The SUI1 domain-containing protein of Hepatospora eriocheir poses a mixed chemical problem. The site combines greasy and aromatic side chains with acids, bases and a glycine-containing loop, so a binder has to cover nonpolar surface while leaving polar groups satisfied. All structures and binding outcomes here are computed, not measured.

Target: MAQNEINGGDIEIQLDFKKIKGNKKTIVRGIPRDKLLPILGMFKNDLGCNGNVCDDPKSDSVLQLTGDQRKTIDNRYNSYFKRIDKN

Starting design, a helical minibinder of 93 residues: SRAERVISQIKSLVSQLEKALEKGDADRAVRIFEENIARIKRDAGPKQAEVLRSLKSLVRKDEFEKMSPSDKKGVPEIAIDILRNHLKQMLSQ

Predicted starting complex, target first:
């Protein structure tokens, strides 16, 4: 019921971290399909990173960002994203 | 007060972004945002300035120009959402 009244500022996300051939990557899960490319562009500009939309084996597309962006995303976007994977 | 001024500035910015988007002008909306956000961050207190720091410019120009019209509209729409959520946080103090 609460999610039916949530606007875009309550997007629920999970953040993951991977190394691929020694390169650090941040995975952002949970962004709605219609917001993936706008949010990717904003992250690339604000975080000074690169990235792309990736297919996820389990269902939905995710963002893959260069570097470990987890802390910066938490600090700068906590009014827009809600982490559902934090303790 | 400083908080009241910043709240007013954010409300005015959101209104201007919405008006540009009503006319289908995402390019103008992004310019309006970029022209106003620095003043709002300068006038904000330390805690609000830190949250707003990520909003200096929304998307690199070359990346924005490559976006579809639908994706271009998404950029200022997301900025509006972020500003409104920040506004809600300020008003709950």
């Amino acid at each position: 019921m609460a999610q039916n009244e949530i606007n875009g500022g309550d997007i629920e996300i999970q953040l993951d971290f991977k190394k691929i051939k020694g390169n650090k990557k941040t995975i952002v899960r949970g962004i709605p399909r219609d917001k993936l490319l706008p949010i990717l562009g904003m992250f690339k500009n604000d975080l000074g990173c690169n990235g792309n939309v990736c297919d996820d084996p389990k269902s939905d597309s995710v963002l893959q960002l260069t570097g470990d962006q987890r802390k910066t995303i938490d600090n700068r976007y906590n009014s827009y994203f809600k982490r559902i994977d934090k303790n | 007060s400083r908080a009241e001024r910043v709240i007013s500035q954010i409300k005015s910015l959101v209104s201007q972004l919405e008006k540009a988007l009503e006319k289908g002008d995402a390019d103008r909306a992004v310019r309006i945002f970029e022209e106003n956000i620095a003043r709002i961050k300068r006038d904000a207190g330390p805690k609000q300035a830190e949250v707003l720091r990520s909003l200096k410019s929304l998307v690199r120009k070359d990346e924005f120009e490559k976006m579809s019209p639908s994706d271009k509209k998404g950029v200022p729409e997301i900025a509006i959402d972020i500003l409104r959520n920040h506004l809600k946080q300020m008003l709950s103090q």

Each round makes replacements in the binder and is compared with the reference, the best design so far. Because replacements come in groups, any explanation is an inference.

Round 1. Do I78→M, N85→S and K88→E cost anything in binding?

Prediction: Yes, some binding is lost. In helix 5, M78 covers target P38, I39, M42 and Y80 just as isoleucine does, and S85 keeps the hydrogen bond to the target's S79 backbone. Position 88 stays peripheral. Binder D81 gains a salt bridge to target K35 while binder V59 leaves target M42, so the contacts offer no clear explanation.

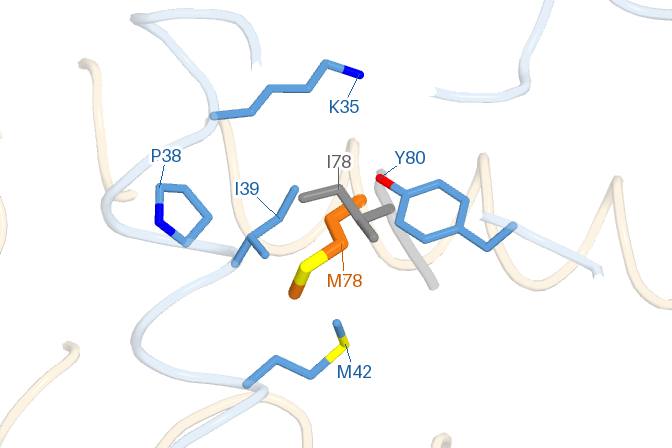
I78→M with target K35, P38, I39, M42 and Y80; the old side chain is gray, the new one orange and the target blue. Throughout, dashed lines are the polar contacts of just the one model drawn; a bond that most other predictions lack is treated as absent in the text.

Round 2. What do S57→N, E63→L and K88→Q do to affinity?

Prediction: They reduce it sharply, and no reliable complex emerges. In the reference, the backbone of binder S57 in helix 3 bonds to target N45, and binder E63 in helix 4 pairs with target K44. Leucine cannot make that salt bridge, and asparagine may crowd position 57.

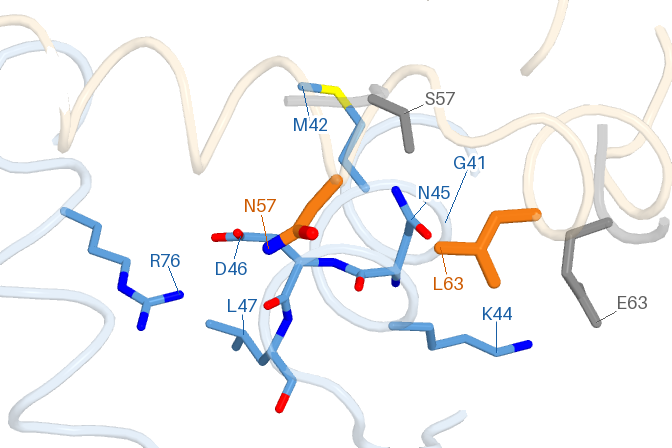
E63→L and S57→N with target M42, K44, N45 and D46.

Round 3. What is the verdict on S54→N, D71→E and N85→D?

Prediction: Very unfavourable, with the binder's placement uncertain. In the reference, S54 of helix 3 rests on target Y77, D71 of helix 5 on target L37 and P38, and N85 bonds to the target's S79 backbone. Aspartate lacks asparagine's hydrogen-bond donor, which may matter there.

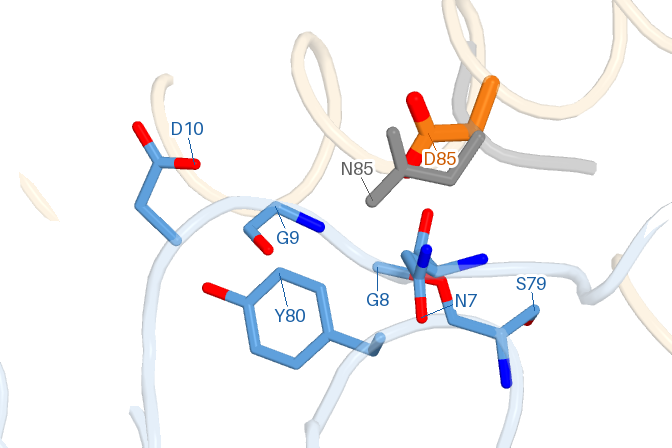
N85→D with target G8, G9, D10 and S79.

Round 4. What do S54→R, V59→N and I82→L do to the strength of the complex?

Prediction: They weaken it greatly, leaving no dependable structure. Asparagine puts a polar group where the binder's loop residue V59 covers target G41 and M42. Arginine brings positive charge toward target R76, and leucine reshapes the side chain that meets target Y80.

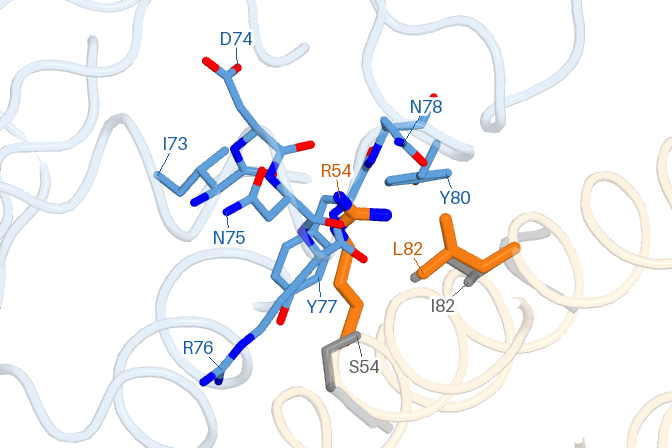
S54→R and I82→L with target R76, Y77 and Y80.

Round 5. Is there a binding cost to V59→S, E63→Q and I82→Y?

Prediction: Yes, a heavy one, and the docking is unresolved. Serine offers target M42 less nonpolar surface than valine, glutamine removes the charge facing target K44, and tyrosine may be too bulky against target Y80.

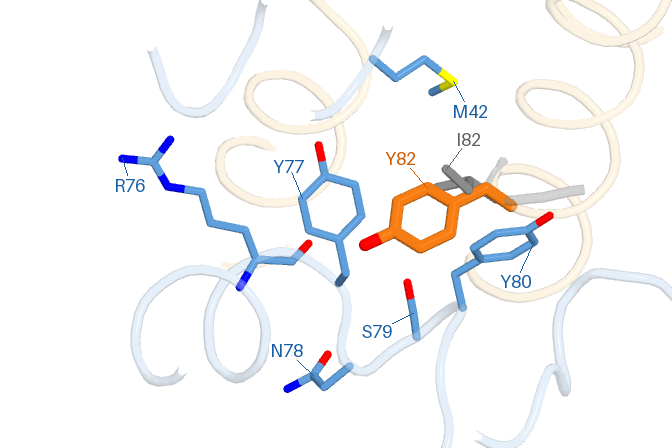
I82→Y with target M42, Y77 and Y80.

Round 6. How does affinity respond to M67→Y, D71→E and I82→M?

Prediction: It rises greatly, and this design becomes the reference. In a binder loop, Y67 settles on target L37 and P38, which methionine only grazes; flat rings often stack well on proline. The longer E71 adds target D34 to its contacts, and flexible M82 reaches target M42 as well as Y80.

The binder also shifts. Its E50 meets target R76, its R53 forms a salt bridge with target D46, and its S54 hydrogen-bonds to the same aspartate. Binder V59 leaves target G41 and M42, and binder R60 loses its bond to the target's K44 backbone. D71→E also appears in round 3, so it cannot ensure a gain by itself.

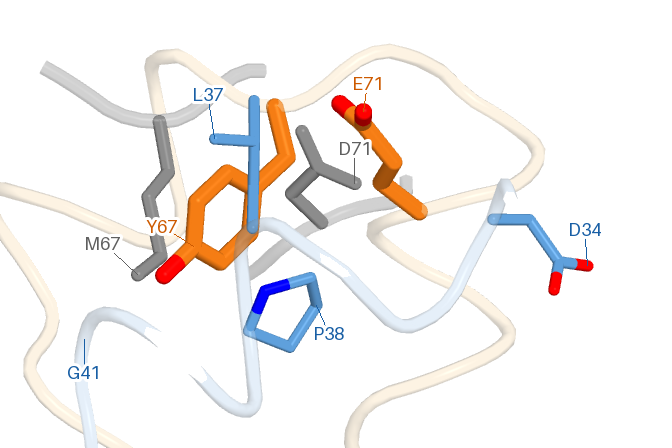
D71→E and M67→Y with target D34, L37, P38 and G41.

Round 7. What is the verdict on I78→K, R84→Y and L91→N?

Prediction: Strongly unfavourable, with no trustworthy complex. Binder I78 now lies against target K35, I39 and Y80, so lysine would place a charge on nonpolar surface beside another lysine. Tyrosine may fit the target's I6, N7 and G8 less well than flexible R84. Binder L91 has no lasting target contact.

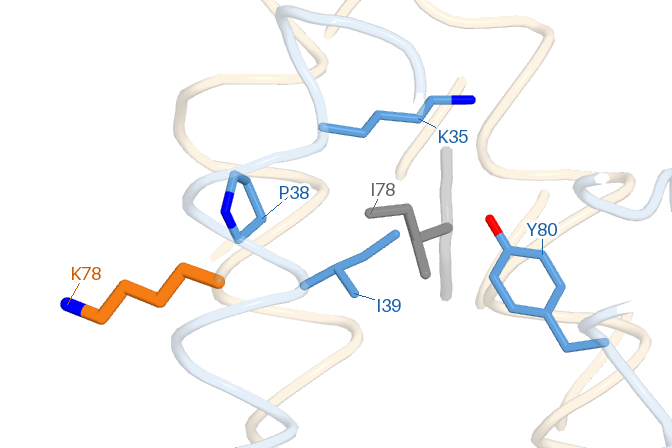
I78→K with target K35, P38, I39 and Y80.

Round 8. What do R60→Q, L87→V and K88→L do to the strength of the complex?

Prediction: They weaken it greatly. The shorter Q60, in a binder loop, only skims target N45, and V87 loses leucine's contact with target I6. Position 88 still just brushes target N7. Binder S57 also lets go of target N45, and binder E50 of target R76, suggesting a loosening across the interface.

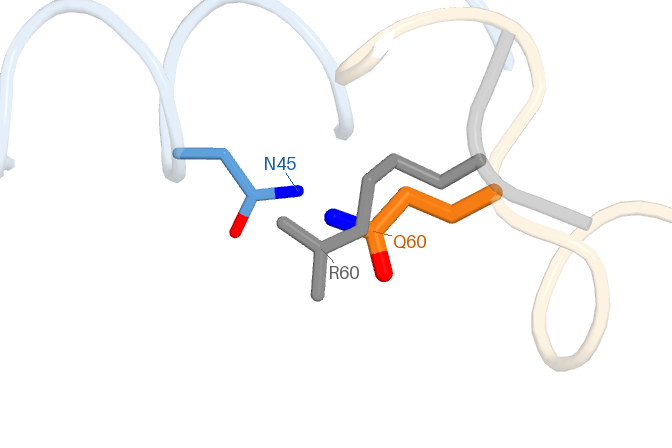
R60→Q with target N45.

Round 9. Do E50→L, E71→D and K88→S cost any binding?

Prediction: Yes, a great deal, and no clear binding arrangement remains. Leucine removes the acid beside target R76. Aspartate has less reach than E71 along target D34, L37 and P38, which may matter in the shifted arrangement. Binder K88 has little contact to lose.

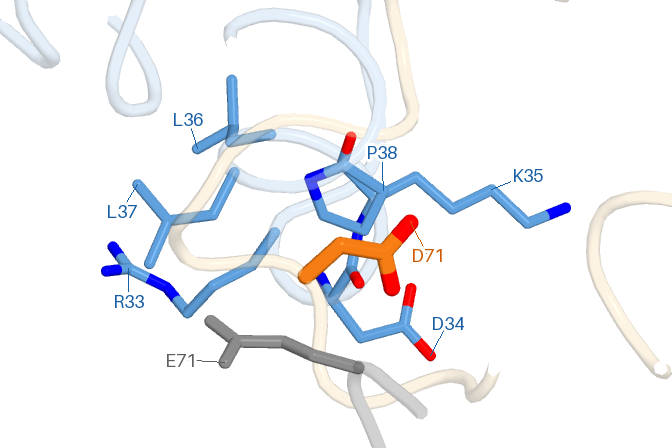
E71→D with target D34, L37 and P38.

Round 10. What do S57→G, E71→D and R84→L do to affinity?

Prediction: They reduce it sharply, with the binder's position in doubt. Glycine removes the side chain lying among target M42, N45 and D46, and may destabilize helix 3. Position 71 is shortened again, and leucine replaces arginine along the target's largely polar N-terminal loop.

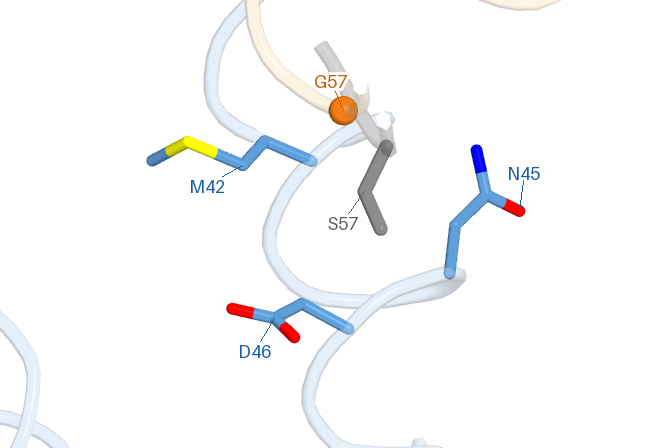
S57→G with target M42, N45 and D46.

Round 11. What is the verdict on V14→A, S54→E and M82→I?

Prediction: Very unfavourable, without a credible docked structure. Binder S54 hydrogen-bonds to target D46, which glutamate would probably repel. Isoleucine may give up methionine's reach to target M42. V14, in helix 1, is off the interface, so any effect probably comes through the binder's fold.

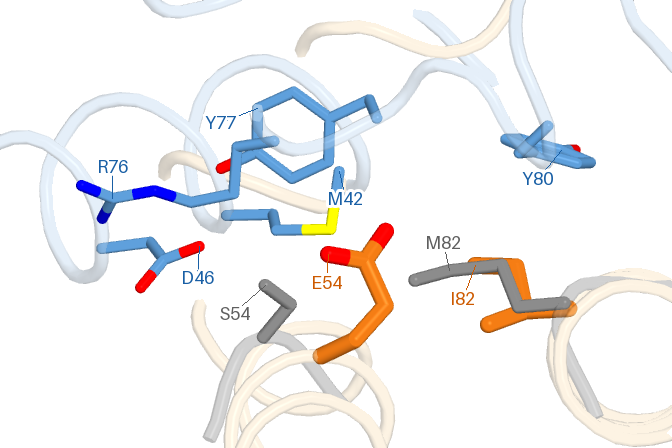
S54→E and M82→I with target M42, D46, Y77 and Y80.

Round 12. What do E50→Q, S54→I and G74→A do to the strength of the complex?

Prediction: They strengthen it, and this design becomes the reference. I54 trades serine's hydrogen bond for packing against target M42, R76 and Y77. A74 sets a methyl group against target K35, which glycine hardly reaches, and alanine generally suits a helix better. Q50 keeps only slight contact with target R76.

Binder R53 and E77 lose their salt bridges to target D46 and K35, respectively, and binder R84 leaves target I6. The added nonpolar packing seems to outweigh these losses.

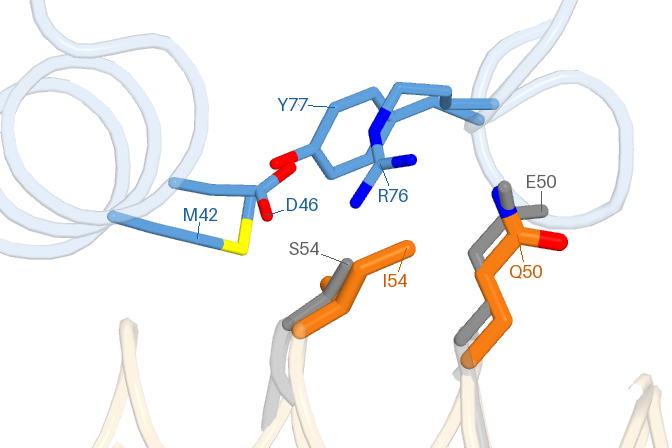
S54→I and E50→Q with target M42, D46, R76 and Y77.

Round 13. Is there a binding cost to S57→D, E63→V and N85→L?

Prediction: Yes, a large one. L85 touches target Y80 but cannot make asparagine's hydrogen bonds to the backbone of target G8, G9 and S79. V63 loses glutamate's bond to target N45. D57 keeps only packing on that asparagine, and binder R60 stops packing there. Binder I54 gains contact with target D46, apparently little compensation for the lost polar network.

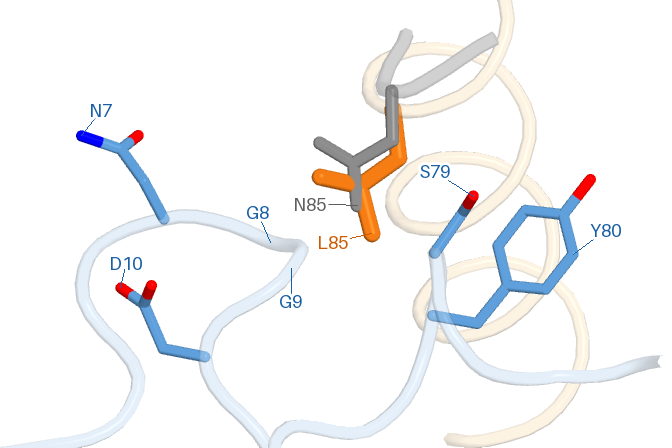
N85→L with target G8, G9, S79 and Y80.

Round 14. How does affinity respond to Q50→F, S57→K and R84→V?

Prediction: It falls steeply, and no convincing complex forms. Lysine may be too long for serine's place among target M42, N45 and D46, despite the nearby acid. Valine probably cannot follow R84 to target N7 and G8, and phenylalanine adds bulk where Q50 makes little contact.

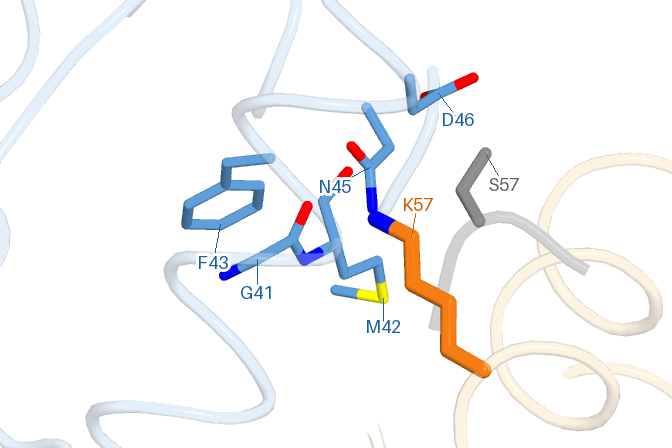
S57→K with target M42, N45 and D46.

Round 15. What is the verdict on I54→V, L58→M and K88→R?

Prediction: Unfavourable, with weaker binding. The smaller V54 keeps target M42 and Y77 but loses R76. M58, in helix 3, preserves leucine's packing on target P38 and M42, and R88 preserves lysine's hydrogen bond to target N7. Binder S57 and Y67 gain bonds to the target backbone, but binder S57 and M82 stop packing on target M42. Thinner packing may explain the decline.

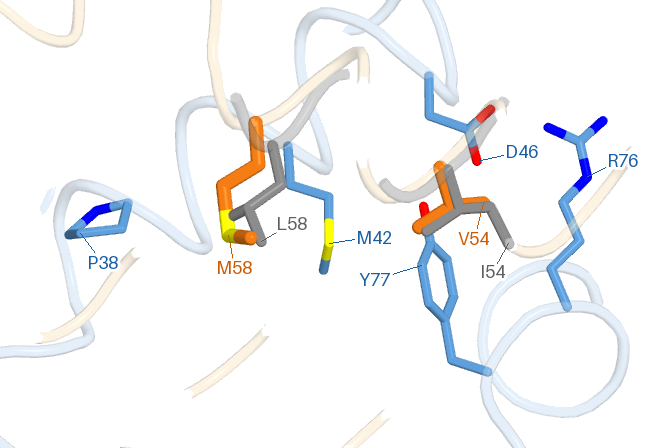
I54→V and L58→M with target P38, M42, R76 and Y77.

Round 16. What do L58→F, E63→F and A74→V do to the strength of the complex?

Prediction: They weaken it greatly, leaving the docking uncertain. F58 may overfill leucine's space against target P38 and M42, F63 cannot keep the hydrogen bond to target N45, and branched V74 may crowd target K35.

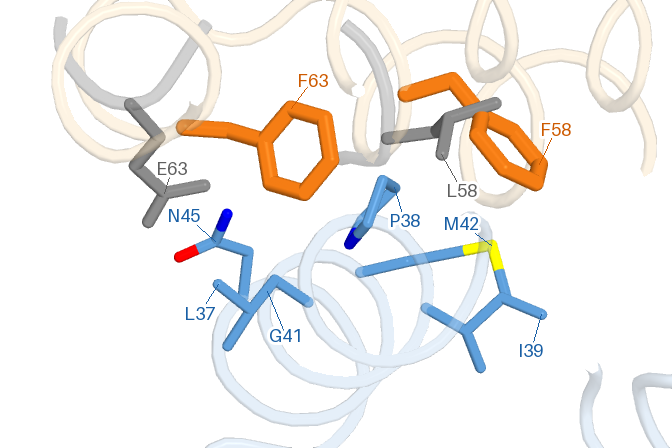
E63→F and L58→F with target P38, G41, M42 and N45.

The best design comes from round 12 and carries E50→Q, S54→I, M67→Y, D71→E, G74→A and I82→M. Its interface is modelled with confidence, and it is predicted to bind far better than the starting design.

Final design: SRAERVISQIKSLVSQLEKALEKGDADRAVRIFEENIARIKRDAGPKQAQVLRILKSLVRKDEFEKYSPSEKKAVPEIAIDMLRNHLKQMLSQ

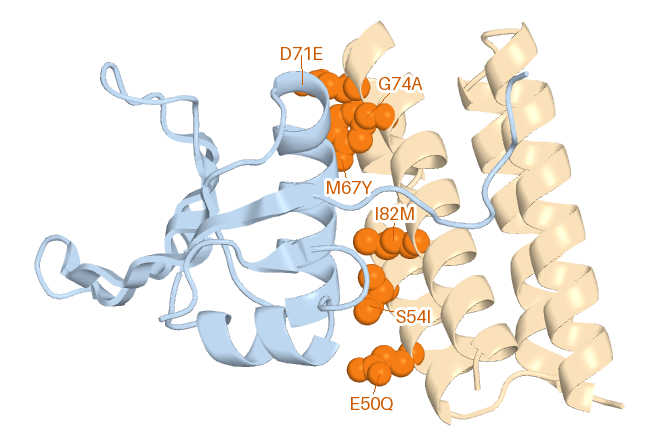
The final complex, with the target pale blue, the binder pale orange and side chains that differ from the start as orange spheres.

The predictions favor a well-filled nonpolar centre. Binder I54, L58, V75, I78 and M82 together cover target P38, I39, M42, Y77 and Y80. Beside them, an aromatic ring at binder position 67 and a long glutamate at 71 lie over target L37 and P38, and a small alanine at 74 meets target K35.

Around this centre, the predictions favor specific polar partners. Binder S57, R60 and E63 hold target N45. Binder N85 bonds to the backbone of target G8, G9 and S79, while binder D81, R84 and K88 engage the same N-terminal loop.

Although no replacement is tested alone, the predictions argue against charge at binder positions 54 and 78, replacing serine at 57, shortening 60 or 71, adding bulk at 58 or 74, and putting nonpolar side chains at 63, 84 or 85.